Client: The target is Galectin-2, and the site is mostly β-strand, with charged side chains mixed among greasy ones. How does a minibinder satisfy exposed backbone groups while accommodating both?

Target: MSEKFEVKDLNMKPGMSLKIKGKIHNDVDRFLINLGQGKETLNLHFNPRFDESTIVCNTSEGGRWGQEQRENHMCFSPGSEVKITITFQDKDFKVTLPDGHQLTFPNRLGHNQLHYLSMGGLQISSFKLE

Starting binder: GRTVKGVAPPPGTFIRIDITTTPDGKEVRIVDEPLPDAPADDAARRRREQVFRVPAAADPSLEFRFEPEPPR

In silico complex, binder last:
């Protein structure tokens, strides 16, 4: 999957949230949001998949994927506008979905700062780090 | 908090944002360029760079907004 949006030197610390507003492209099977240290070291890979009706979350270390965490909840559709909040806590991430559902994913790699954000399959209208 | 207002790139664009800490705040550099598989009629579109100075604030939050390019 080609990444279309990238932020470097984000400096996101525990207690901070990333709020993302955008529109899912009309003709994609999946979209993604990555947070971590760089392209190959991702503390959170958040990947809703329309073709599987599943939200998939994972970790990447040195470009190698870890164990998938799968959520059968799907509140996203191609072409819809979305608001997603990712809260970075010391030991995990909380992801709040547009319908208010919240999922949790462990910070397996254990870093206490996040430096890298990438997003694909979304036309971004705004994002806020707070 | 501070808001950076950039110009929304057209579809099929790779966007990179570099944030650099400065003595009096941050410098934000937004670069966009066509993706390799961009439509052929967009092939002449060039890399664009926007640079913003963001002063320090008591509220450390930072927001990015992307607005359509004004019509010609």
């Amino acid at each position: 999957m080609s990444e279309k949006f990238e932020v470097k030197d984000l400096n996101m610390k525990p207690g901070m949230s990333l709020k993302i507003k955008g529109k899912i492209h009309n003709d994609v099977d999946r979209f993604l949001i990555n947070l971590g240290q760089g392209k190959e070291t991702l503390n959170l890979h958040f990947n809703p998949r329309f073709d599987e009706s599943t939200i998939v979350c994972n970790t990447s270390e040195g470009g190698r994927w870890g164990q998938e965490q799968r959520e059968n909840h799907m509140c996203f559709s191609p072409g819809s506008e979305v608001k997603i909040t990712i809260t970075f806590q010391d030991k995990d991430f909380k992801v709040t979905l547009p319908d208010g559902h919240q999922l949790t994913f462990p910070n397996r790699l254990g870093h206490n700062q996040l430096h890298y954000l990438s997003m694909g399959g979304l036309q971004i209208s705004s994002f806020k780090l707070e | 908090g501070r808001t950076v207002k950039g110009v929304a790139p057209p579809p099929g664009t790779f966007i990179r944002i570099d944030i650099t800490t400065t003595p009096d705040g941050k410098e934000v550099r937004i670069v966009d360029e066509p993706l390799p598989d961009a439509p052929a009629d967009d092939a002449a579109r060039r890399r664009r760079e926007q640079v913003f100075r963001v002063p320090a604030a008591a509220d450390p939050s930072l927001e990015f907004r992307f607005e359509p390019e004004p019509p010609r």

Consultant: This one pairs backbones: its strand 2 runs along target K4 to K8, and its strand 5 along target S125 to L129. All structures and binding effects here are computed, not measured. Each variant is compared with the parent, the best design so far.

Client: What do R16G, F64Y and F66W do?

Consultant: The predicted effect is strongly negative, with no reliable pose. In strand 2, binder R16 lay against target K8, a like charge. In strand 5, F64 touched target F127, and F66 touched F5, I124 and F127. Glycine may loosen the strand and larger rings may crowd that patch, but the causes cannot be separated.

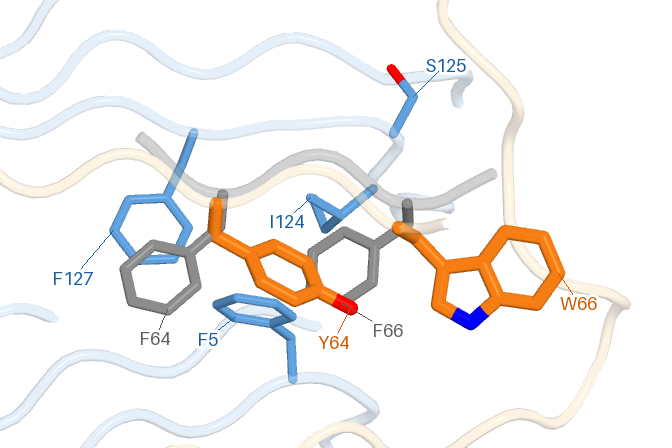
F64Y and F66W beside target F5, I124, S125 and F127, with old side chains gray, new ones orange and target residues blue. Each close-up shows one of several predicted models, with close polar atoms joined by dashes; only those that persist from model to model count as bonds in the text.

Client: How about F14H and I17D in strand 2?

Consultant: This variant scores far below the parent and has no trustworthy placement. Binder F14 rested on target K4 and E6, and I17 on F5, V7 and F127. Burying aspartate among those nonpolar groups would be costly, though H14 may contribute.

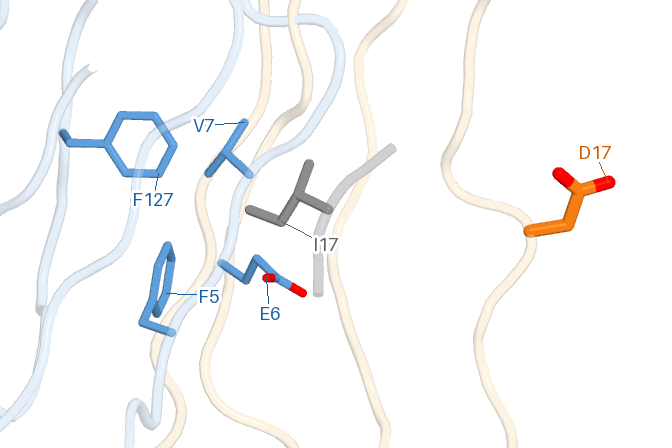
I17D laid onto the parent's pose, near target F5, E6, V7 and F127.

Client: And I17V with F66N?

Consultant: Much less likely to bind, by the model. The pose is different: binder V17 pairs with the backbone of target F127 instead of E6 and K8, and N66 has no lasting contact. Both mutations remove nonpolar surface, which probably held the original alignment.

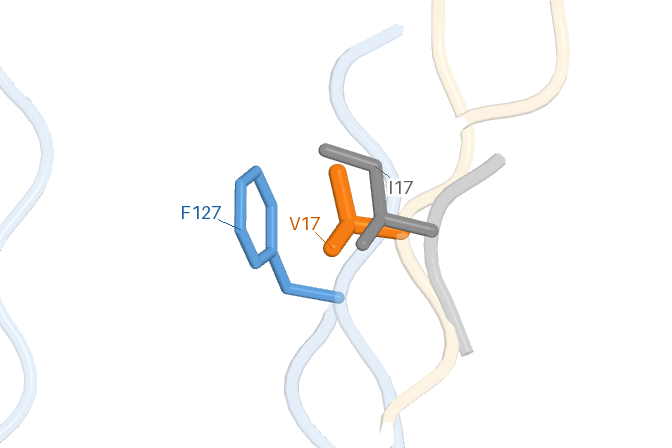
I17V near target F127, with the old binder laid onto the new pose.

Client: What about T13S, I15R and E69L?

Consultant: The variant scores above the parent and replaces it. In strand 2, binder S13 grazes target K4 as threonine did, and R15 keeps isoleucine's backbone hydrogen bonds to K4 and E6 and its contact with F5. Arginine's long stem can evidently serve there. Loop residue 69 stays off the target. Binder F14 newly reaches target E3, but no single mutation can be credited.

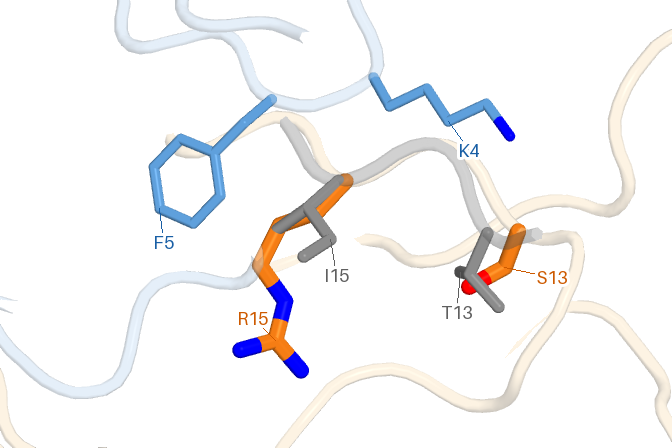
I15R and T13S beside target K4 and F5.

Client: What happens with the loop mutations R45L and A58P?

Consultant: The predicted effect is positive, so both carry forward. Neither position holds a contact before or after, yet binder R16 gains a salt bridge with target E6. The loops may influence how the strand sits, though the contacts don't show how.

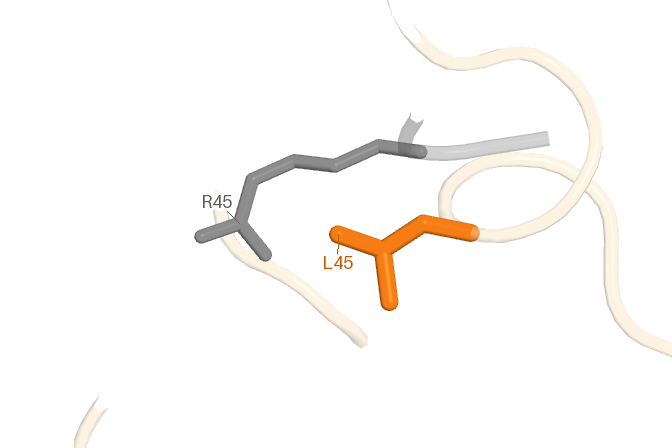
R45L, with no target residue close enough to draw.

Client: Suppose we make F14Q, I17N and F66W.

Consultant: That scores far below the parent, without a dependable pose. Binder F14 covered target E3, K4 and E6, while I17 and F66 shared F5 and F127. A polar amide at 17 and a bulkier ring at 66 could each spoil that shared packing.

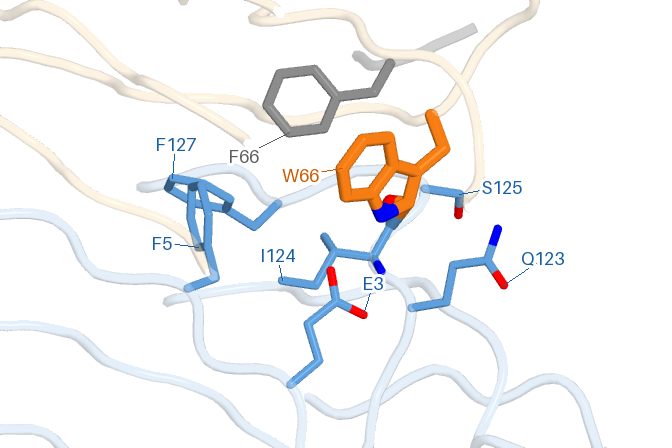
F66W among target E3, F5, Q123, I124, S125 and F127.

Client: E63G and F64W, in strand 5?

Consultant: The model makes binding much less likely and finds no convincing arrangement. Binder E63 lay against target K128, an opposite charge, and F64 both paired with and touched F127. Glycine gives up the side chain and favors strands poorly, while tryptophan may not fit.

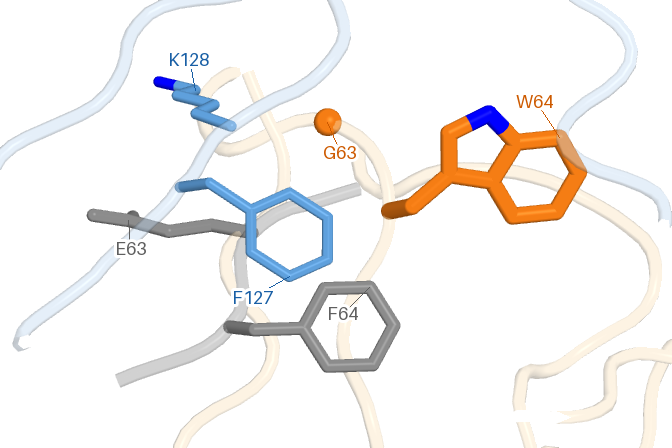
F64W and E63G laid onto the parent's pose, beside target F127 and K128.

Client: What of D18S, I19L and R65L?

Consultant: The variant scores level with the parent, which stays. Binder 18 still only brushes target K8, and 65 only brushes S125 and S126, so those side chains seem to matter little. In strand 2, L19 keeps isoleucine's backbone bond to target K8 but leans on D9 instead of V7.

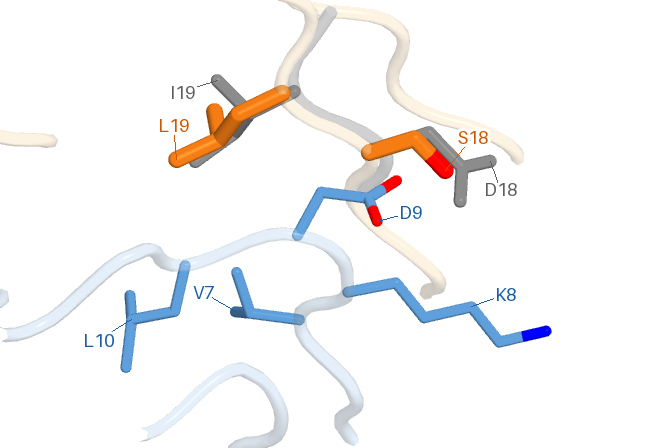
I19L and D18S near target V7, K8, D9 and L10.

Client: And D18R, L45P and F64L?

Consultant: The predicted effect is large and negative, leaving no credible pose. Binder 64 loses the ring that met target F127, arginine at 18 brings positive charge toward target K8, and proline constrains a loop away from the interface. Any of these could be responsible.

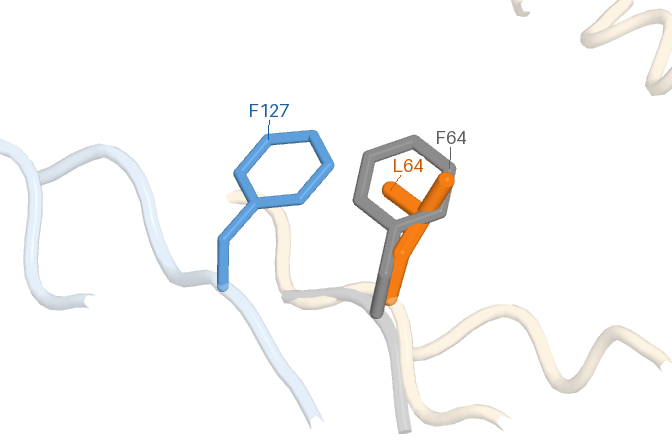
F64L beside target F127.

Client: How do I19K, S61Y and F66W fare?

Consultant: They score far below the parent, and the placement is uncertain. Lysine puts a charge where binder I19 touched target V7, and tyrosine adds bulk where loop residue S61 met target E130. Every variant with F66W has fared badly, suggesting limited room by target F5 and F127, but it never appears alone.

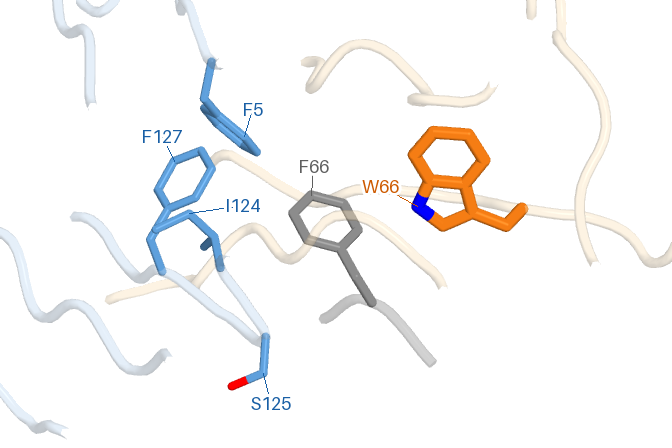
F66W laid onto the parent's pose, near target F5, I124, S125 and F127.

Client: What about V7E, F14M, D18T and E67R?

Consultant: This variant is more likely to bind, by the model, and becomes the parent. Binder M14 keeps the contacts with target K4 and E6 but drops E3; flexible methionine may suit their carbon stems. T18 skims target D9 as well as K8, and threonine favors strands more than aspartate does. Binder 7 and 67, in strands 1 and 5, remain clear of the target. The gain belongs to the set.

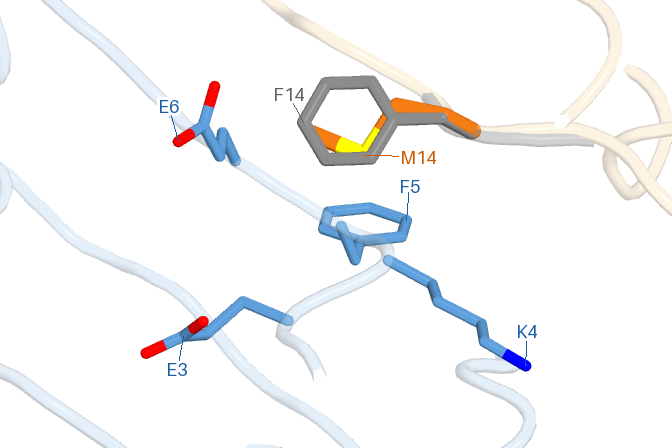
F14M beside target E3, K4, F5 and E6.

Client: R16P, I19V, L35D and S61W?

Consultant: The predicted effect is severely negative, and no pose is well supported. Proline removes binder R16's salt bridge with target E6 and probably distorts the pairing strand. The others shorten the side chain on target V7, put charge where loop residue L35 touched target K4, and add bulk by target E130.

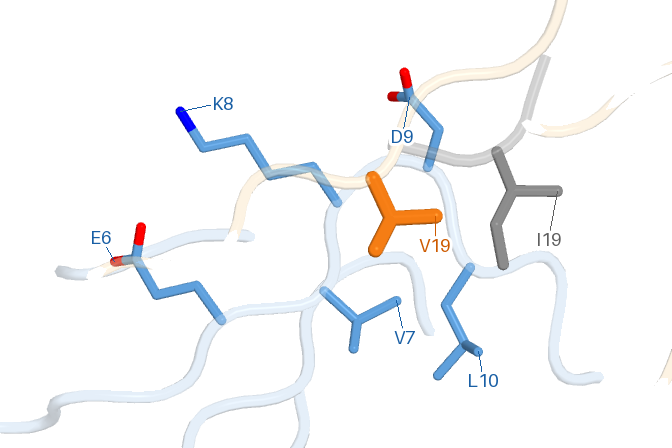
I19V laid onto the parent's pose, along target E6, V7, K8, D9 and L10.

Client: What do T3V, G6A, S13T and M14L bring?

Consultant: The predicted effect is neutral, so the parent is unchanged. Binder 3 and 6, in strand 1, make no steady contact, and 13 still grazes target K4. L14 holds target K4 but loses E6, so leucine seems an adequate substitute in this company.

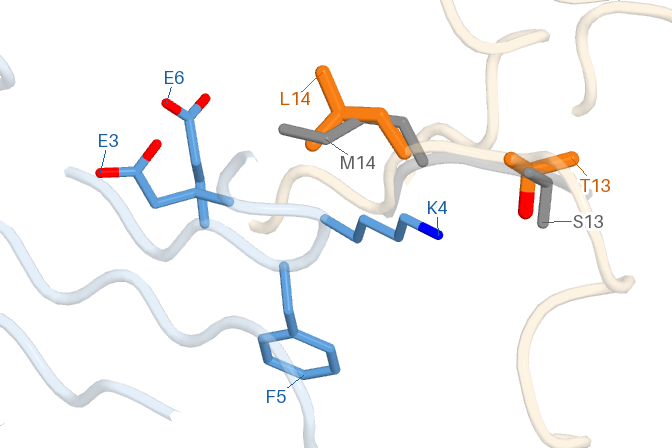
M14L and S13T beside target E3, K4, F5 and E6.

Client: Take S61R, F64N, R65L and F66E.

Consultant: By the model, that is far less likely to bind, with no settled pose. Binder F64 and F66 covered target F127, and F66 also F5 and I124. An amide and a carboxylate suit that greasy surface poorly, which probably outweighs any attraction between R61 and target E130. R65L appeared earlier in a neutral variant, making it a weaker suspect.

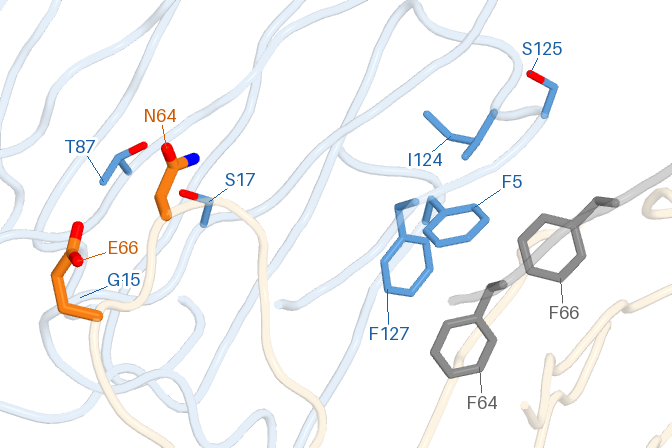
F66E and F64N laid onto the parent's pose, near target F5, G15, S17, T87, I124, S125 and F127.

Client: And D42V, R46P and A57S, all in loops?

Consultant: The variant scores far below the parent. None of these positions engages the target, yet the pose shifts. Binder M14 leaves target K4 and E6, and R15 leaves F5, while P9 and P11 reach target Q123 and R16 meets K4. Altered loop shape may be to blame.

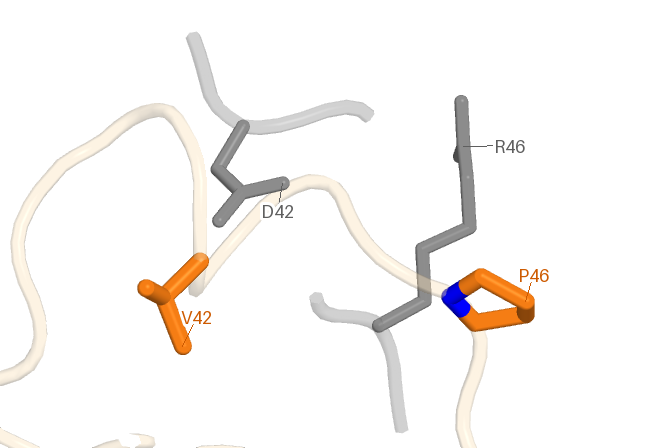
D42V and R46P with the old binder laid onto the new pose, and no target residue close enough to draw.

Client: T3V with K5E?

Consultant: About as likely to bind as the parent, by the model, and not carried forward. Both sit in strand 1 without target contacts, which may be why even a charge reversal passes unnoticed.

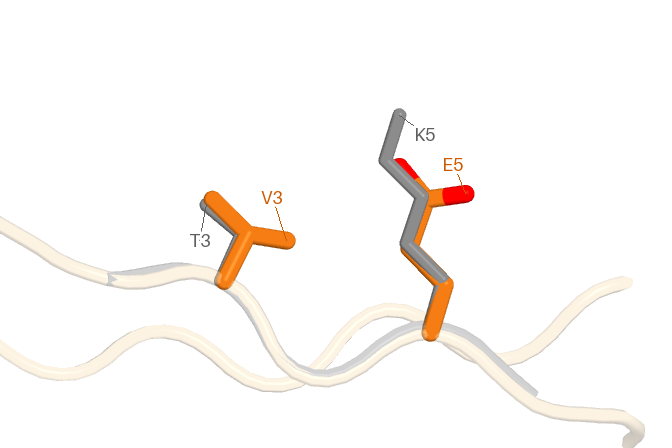
T3V and K5E, with no target residue near enough to show.

Client: What about R2N and A43R?

Consultant: The predicted effect is sharply negative. These strand 1 and loop positions stay off the target, but strand 2 rearranges. Binder M14 loses target K4 and E6, and R15 loses its backbone bond to K4. Instead, S13 bonds to target K4, R16 bonds to E3, and P11 touches Q123. The contacts don't explain how the mutations cause this.

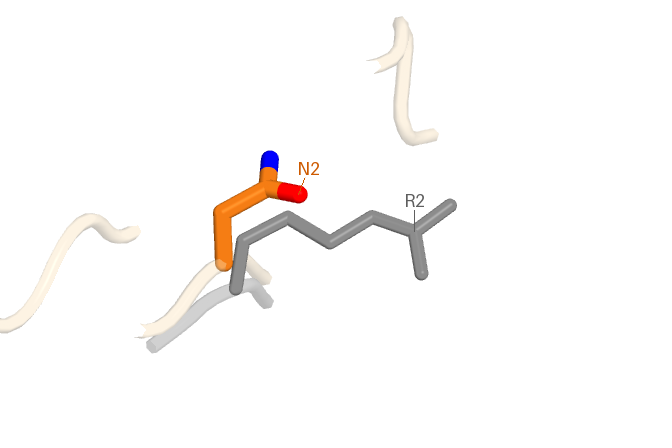
R2N, with no target residue within drawing range.

Client: And M14A, T18R and A43G?

Consultant: They score far below the parent, in a shifted pose. Binder A14 no longer reaches target K4 or E6, and loop residue 43 still touches nothing. R18, where threonine skimmed target K8 and D9, forms a salt bridge with E6 but sits near the positive K8. Binder R15 loses its backbone pairing and its contact with target F5, while P9 and P11 find Q123 and S13 bonds to K4. The new contacts apparently cannot make up for the lost alignment.

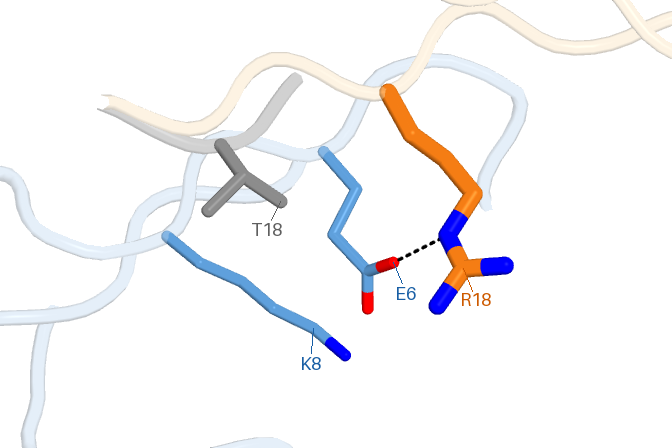
T18R near target E6 and K8, with the old binder laid onto the new pose.

Client: Which design comes out best overall?

Consultant: The one carrying V7E, T13S, F14M, I15R, D18T, R45L, A58P, E67R and E69L. It scores far above the start, and its predicted interface is confident.

Final binder: GRTVKGEAPPPGSMRRITITTTPDGKEVRIVDEPLPDAPADDAALRRREQVFRVPAAPDPSLEFRFRPLPPR

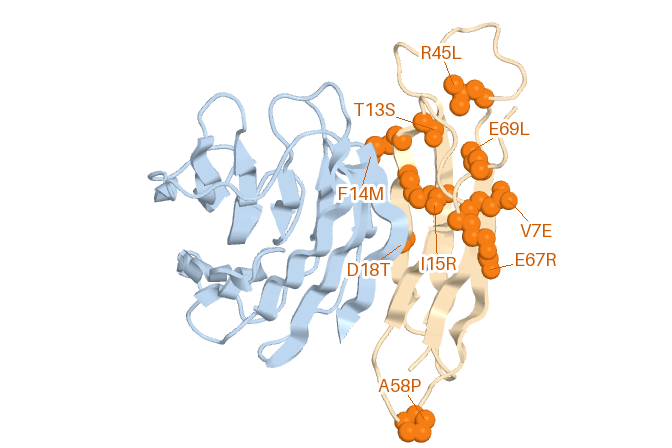
The final complex, target pale blue and binder pale orange, with side chains that differ from the start as orange spheres.

Client: So what does this target want?

Consultant: The predictions favor backbone pairing on both sides of the site: binder 15, 17 and 19 with target K4, E6 and K8, and binder 62, 64 and 66 with target L129, F127 and S125. They favor isoleucine at 17 and phenylalanine at 64 and 66 against the nonpolar patch of target F5, V7, I124 and F127.

Around that core, they favor a sizable nonpolar side chain at binder 14, isoleucine or leucine at 19, and arginine at 16 facing target E6. Arginine is accommodated at 15. The best design also keeps L35 on target K4, the small S61 by E130, and E63 against K128.

They disfavor polar or resized side chains in the core, glycine or proline in the pairing strands, and arginine at 18 near target K8, although each warning rests on combined mutations. Positions away from the interface also need care, since changes there can disturb the predicted strand pairing.